Shaping a minibinder against a rice NAC domain

The target is a NAC domain-containing protein from rice (Oryza sativa subsp. japonica), a member of a family of plant transcription factors. The site combines a proline-rich N-terminal loop, a helix bearing acidic residues and tyrosines, and a largely nonpolar loop beyond it.

Target sequence: MECGGALQLPPGFRFHPTDDELVMYYLCRKCGGLPLAAPVIAEVDLYKFNPWDLPERAMGGEKEWYFFSPRDRKYPNGQRPNRAAGTGYWKATGADKPVGSPRAVAIKKALVFYAGKPPKGVKTNWIMHEYRLADVDRSAAARKLSKSSHNALRVSIYFF

Starting binder, 93 residues: QKPLEEYNIKEFKQLFAYLKEFIERHEAPNEYVSTDIRIERLQEAIDLLKRVVKVLKKMGLKKLLKAFKKLLREARRAKRKVEREERREERRQ

Predicted starting complex, target first:
Amino acid sequence: MECGGALQLPPGFRFHPTDDELVMYYLCRKCGGLPLAAPVIAEVDLYKFNPWDLPERAMGGEKEWYFFSPRDRKYPNGQRPNRAAGTGYWKATGADKPVGSPRAVAIKKALVFYAGKPPKGVKTNWIMHEYRLADVDRSAAARKLSKSSHNALRVSIYFF
Amino acid sequence: QKPLEEYNIKEFKQLFAYLKEFIERHEAPNEYVSTDIRIERLQEAIDLLKRVVKVLKKMGLKKLLKAFKKLLREARRAKRKVEREERREERRQ
């Protein structure tokens, strides 16, 4: 198995962290090298897969799945225009939003998957939210987090 | 998702570690999750732990069974603690 396996939760129990939990507890610990109690968030090379291939690789619910991904070396601030993945690409949509409490320590970016090659791609119902740690203040903790090794991803499919 | 009956010992140990941390995190007050959500999540853990105990009894895994029974008691205690916290908050309103 080339992808690190996440613990598969039994039916009826969900992994559904809030944005703050995903960032403050899970992503911060991952980037800080601190152990998590269980492998509940799999690491994925996002760009190797179509989104419909991702659910089987995650500890997953019915409509949303969570991953860690390595931070993009060329576009560490998440400004890569079209992100080729599998046979299509992810395209950013909407404004970036701050995440974190009491102070924002991350930026949330929404993306939509298009099947096919630009500019002729067909919009799908697959949505991704990418969470990257960012230096939103001058604290030493925020500066360390902004140089992080990984982002967190919430991949979801929207029906209707 | 994987039914509990198909779990091996390693997977049960991973589930135990996850649930122990999950319960501890929701027992404590925090800025990320409201009291009512903490209670709901602790109940979800209790319900799962009851299922795990039933499965482990059938599998005859005595050490894991003892550990999960203790964790179930911890989850119930944690939920009662947070429920008392919620009642205090309601009285101040």

The binder engages this site with two helices and two loops. All structures here are models, and every effect on binding comes from a calculation rather than an experiment. Each step makes one or more mutations in the template, the best binder so far.

1. With E11I, in helix 1, predicted affinity is far lower. Binder E11 only grazes target L7, yet the variant cannot be placed reliably on the target. So little contact does not explain the loss.

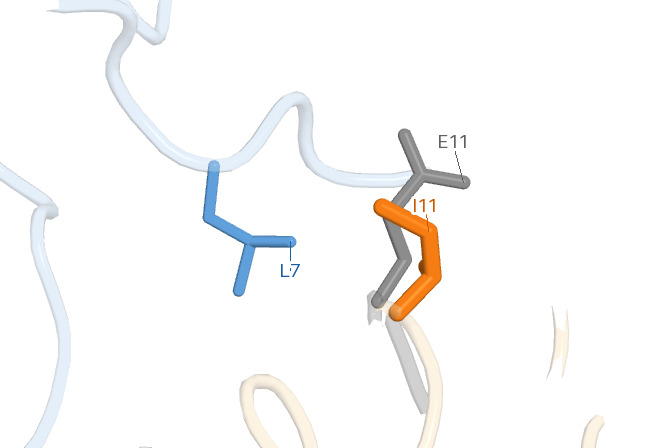
E11I near target L7, overlaid on the template's pose, with the old side chain gray, the new one orange and target residues blue. Dashes in these pictures mark polar contacts in a single prediction; some don't hold up in repeat predictions, and the text doesn't count them.

2. Q14S, in helix 1, is expected to hurt. The glutamine rests against target L7 and P39, while serine, probably too short, scarcely reaches L7. Binder Y18 picks up contact with L7, but binder Q1 and K2 lose their backbone hydrogen bonds to target Q8 and L9.

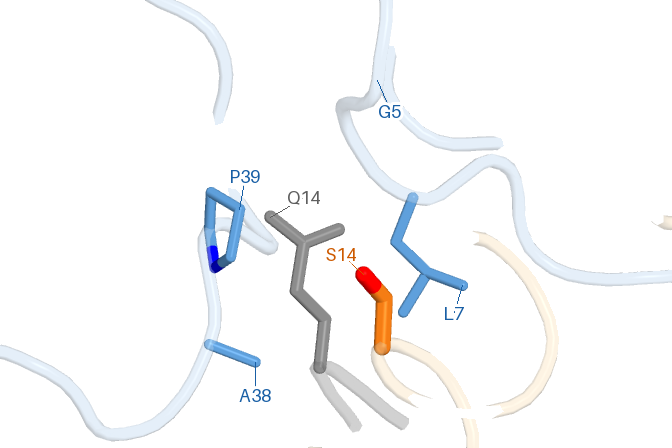
Q14S with target L7 and P39.

3. Together, Q1M, E11S, A17G and Y18M rank far worse, with no dependable model of the complex. In the template, binder Q1 lies along target Q8 to P11, E11 is near L7, A17 meets A37, and Y18 covers F13 and V40. Glycine can destabilize a helix and methionine lacks tyrosine's ring, but no single mutation can be blamed.

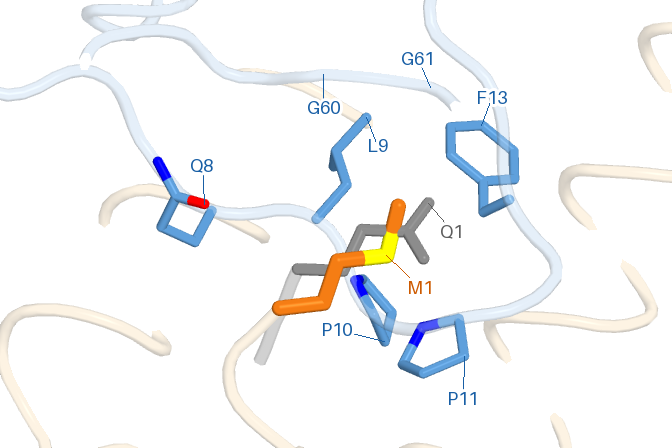
Q1M overlaid on the template's pose, with target Q8 to P11.

4. F22Q, in helix 1, raises predicted affinity. The phenylalanine lies against target F13, whereas glutamine hydrogen-bonds to target Y26. Binder Y32 also gains contact with target E21. An amide that can pair with a tyrosine hydroxyl seems to suit this spot better than a ring. The variant becomes the template.

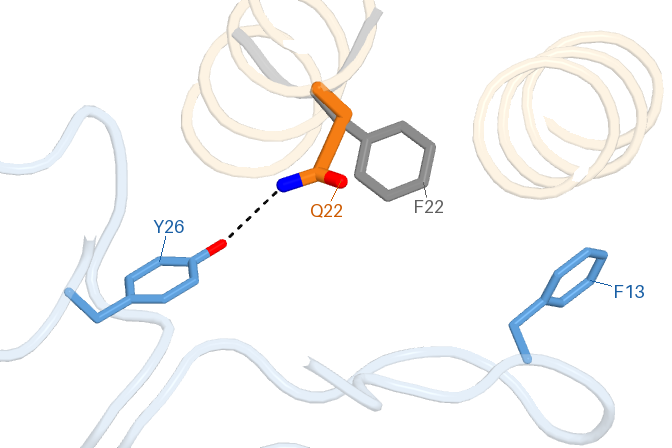
F22Q with target F13 and Y26.

5. The combination Q1Y, P3M, Y18Q and R25I is expected to be a far weaker binder, and its placement is uncertain. In the template, binder Q1 bonds to target Q8, P3 skims P11, and Y18 sits against F15, V40 and M59. Binder R25 forms a salt bridge with target E21 and contacts Y25 and Y26. A polar amide may fit poorly among Y18's nonpolar neighbors, though the effects cannot be separated.

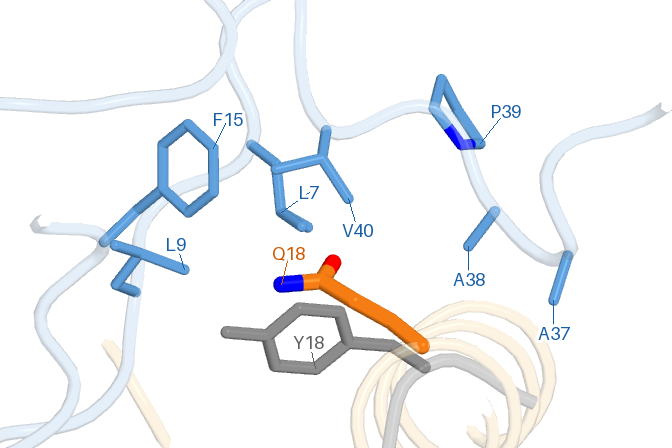
Y18Q with target F15 and V40.

6. E21I, in helix 1, ranks far worse and yields no trustworthy complex. Binder E21 hydrogen-bonds to target Y25 and leans on Y25 and A37. Isoleucine's side chain cannot accept a hydrogen bond, which plausibly accounts for the loss.

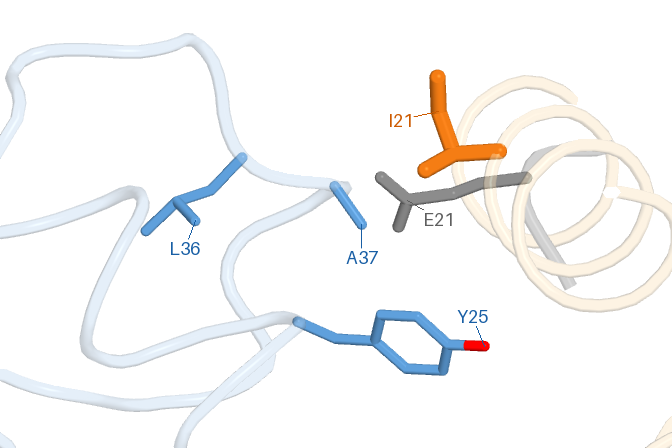
E21I with target Y25 and A37.

7. Y7V, in the N-terminal loop, is expected to hurt greatly. Binder Y7 lies against target L7 and hydrogen-bonds to the backbone of Q8. With valine, no clear binding mode emerges. Both the ring and the hydroxyl are gone, so either could matter.

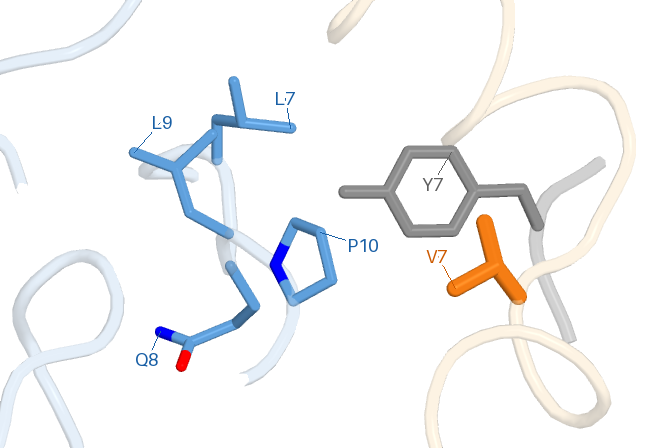
Y7V with target L7 and Q8.

8. For L48F, in helix 2, predicted affinity is much lower and the pose is unresolved. The leucine nestles against target P10 and F13. Phenylalanine is also hydrophobic, so its larger, rigid shape is the likely problem.

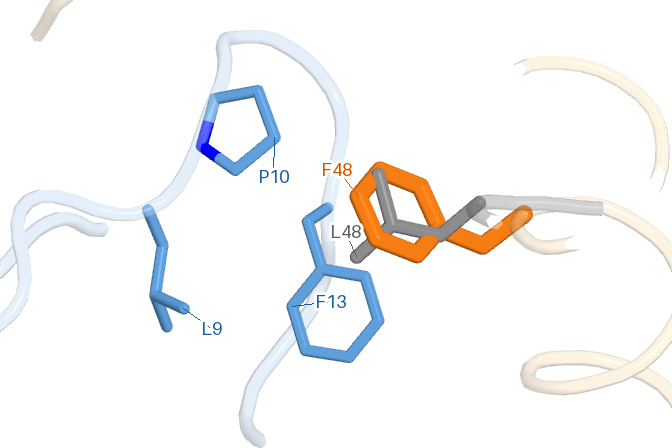
L48F with target P10 and F13.

9. Q14E leaves predicted affinity about the same, and the template stays. Glutamate meets target L7 and P39 just as glutamine does, suggesting that reach matters more here than charge.

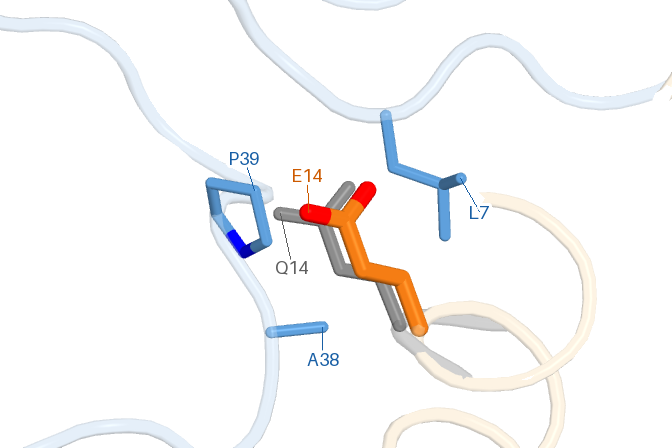
Q14E with target L7 and P39.

10. R25M, in helix 1, ranks far better. Arginine's salt bridge to target E21 and hydrogen bond to Y26 disappear. Methionine instead packs against target Y25, Y26 and R29, while its backbone hydrogen-bonds to Y25. A flexible nonpolar chain probably suits these rings, and it avoids a positive charge near R29. Elsewhere, binder Q1 trades its bond to target Q8 for bonds to the L9 and P10 backbone, K2 loses its bond to L9, and Q14 eases away from L7. This is the new template.

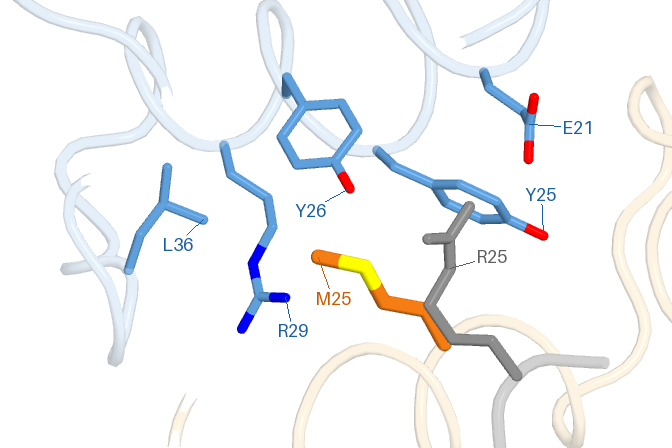
R25M with target E21, Y25, Y26 and R29.

11. Q14N makes little difference to the ranking and is not kept. In this template, binder Q14 only brushes target L7 and A38, so shortening it presumably costs little. Asparagine keeps those faint contacts and adds one with target E2.

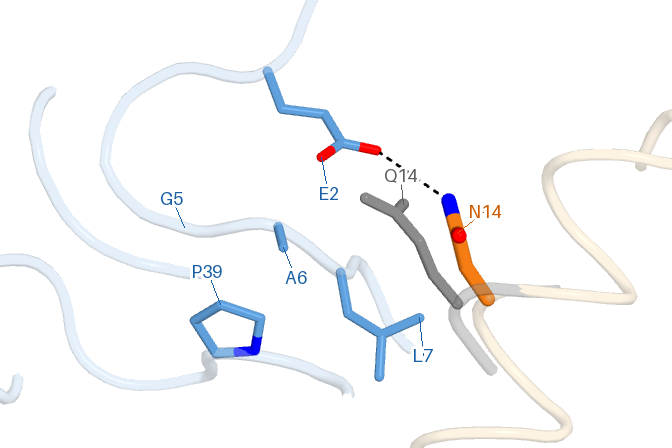
Q14N with target E2 and L7.

12. Q1R, Y7F, A17L and Y32V together are expected to give a stronger binder. Position 1 exchanges hydrogen bonds to the backbone of target L9, P10 and F13 for a salt bridge with E62. Position 7 loses its bond to target Q8 but packs against that residue, while position 17 remains marginal at A37 and A38. Binder V32 keeps target M24 and V105, gives up G100 and S101, and gains D20. New contacts also join binder E11, Q14 and M25 to target Q8, L7 and L36, respectively. Credit cannot be divided, though comparison with Y7V hints that the ring at position 7 matters more than the hydroxyl. All four mutations enter the template.

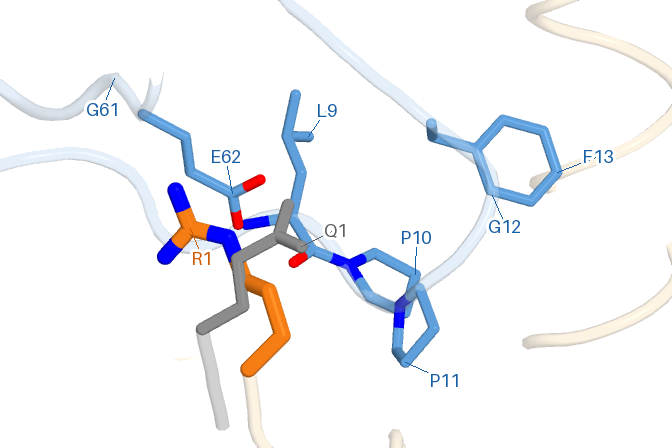
Q1R with target L9, P10, F13 and E62.

13. K2S, Q14F, M25Q and N30L lower predicted affinity sharply, leaving no credible pose. Binder K2 and N30 are peripheral in the template, but Q14 bonds to the backbone of target G5 and touches L7, and M25 lies against Y25, Y26 and L36. Making position 25 polar again is a possible cause, as is bulk at position 14.

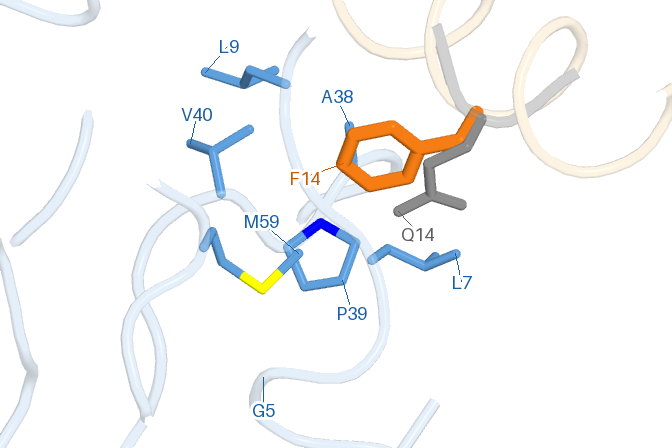
Q14F with target G5 and L7.

14. L4V, in the N-terminal loop, ranks about level with the template, which is retained. Both side chains contact target P10, so the smaller one appears sufficient.

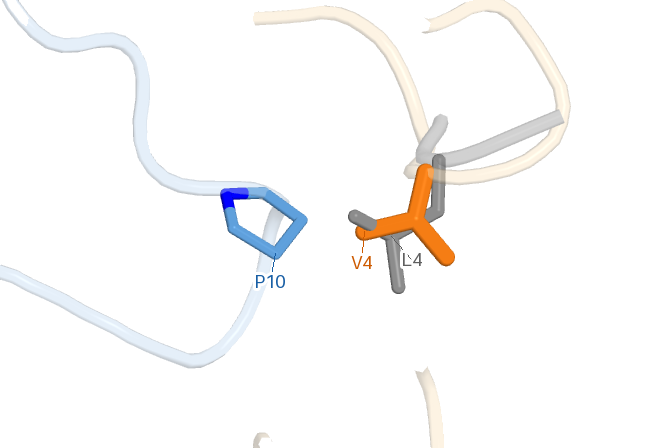
L4V with target P10.

15. With L17V, in helix 1, predicted affinity is essentially unchanged. Valine sits closer to target A37 and A38 than leucine does, but binder Q14 loses its packing on target L7, perhaps offsetting the gain. Leucine stays.

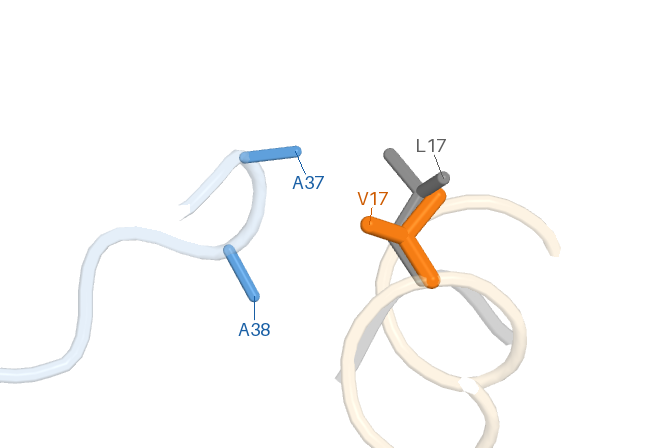
L17V with target A37 and A38.

16. D47T, in helix 2, is expected neither to help nor to hurt appreciably, and is set aside. Either residue contacts target F13, so the charge seems dispensable. Binder R1 gains a bond to the backbone of target P10, while Q14 slips from L7.

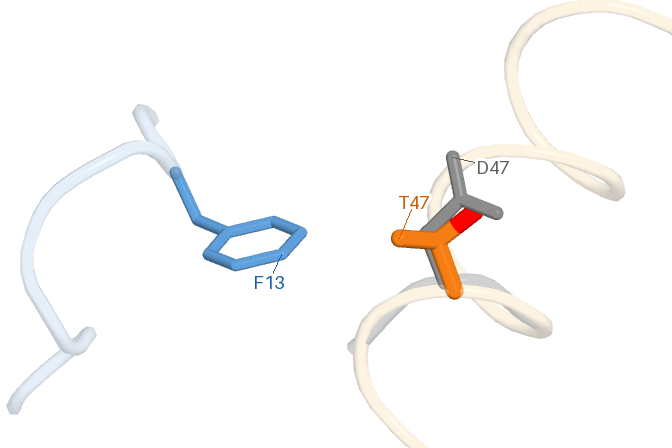
D47T with target F13.

17. R1Y, E11F, V33T and L48V rank far worse as a group. Binder Y1 touches target P11 in place of the E62 salt bridge, and F11 meets target L7 instead of bonding to Q8. Binder T33 replaces packing across target D20, E21, M24 and Y25 with hydrogen bonds to E21 and Y25, while V48 keeps target F13 but loses P10. Binder F7, Q14 and M25 also lose contacts, as Y18, N30 and E31 gain some. The new interactions apparently fail to repay the losses, but no mutation is isolated. The template stands.

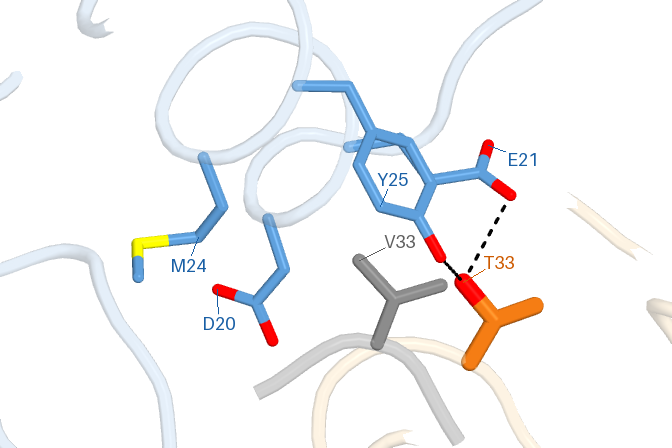
V33T with target D20, E21, M24 and Y25.

The best design comes from step 12 and carries Q1R, Y7F, A17L, F22Q, R25M and Y32V. It ranks far better than the start, and its interface is modelled with confidence.

Final binder: RKPLEEFNIKEFKQLFLYLKEQIEMHEAPNEVVSTDIRIERLQEAIDLLKRVVKVLKKMGLKKLLKAFKKLLREARRAKRKVEREERREERRQ

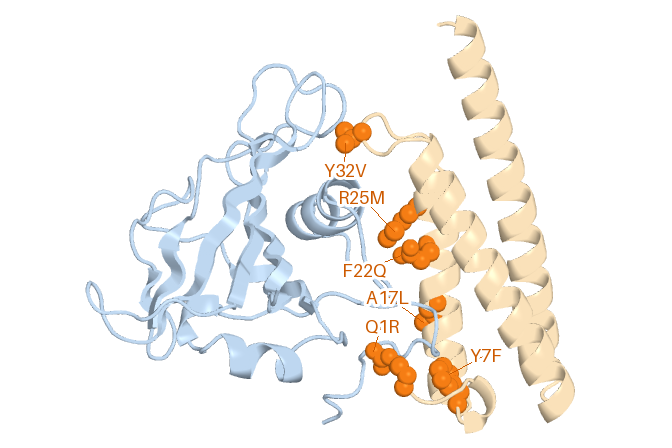
The final complex, with the target pale blue, the binder pale orange and side chains that differ from the start as orange spheres.

The predictions favor a mix of nonpolar and polar contacts around target Y25 and Y26. The clearest evidence is for methionine at binder position 25, glutamine at 22 and glutamate at 21, which in the final model bonds to the backbone of target A37 and A38. Along the target's N-terminal loop, they favor an aromatic ring at binder position 7, glutamate at 11, a glutamine-length side chain at 14, and leucine at 48 against target P10 and F13.

Binder R1 opposite target E62, Y18 among target L7, L9 and V40, and V32 and V33 over target M24 are supported only by grouped mutations. Binder R41 pairs with target E21 in both the starting and final models but is untested. Positions 4, 17 and 47 tolerate the modest swaps tried.

The predictions argue against isoleucine at binder positions 11 or 21, valine at 7, serine at 14 and phenylalanine at 48. Nonpolar bulk alone is not favored, even where it replaces a residue that makes little contact.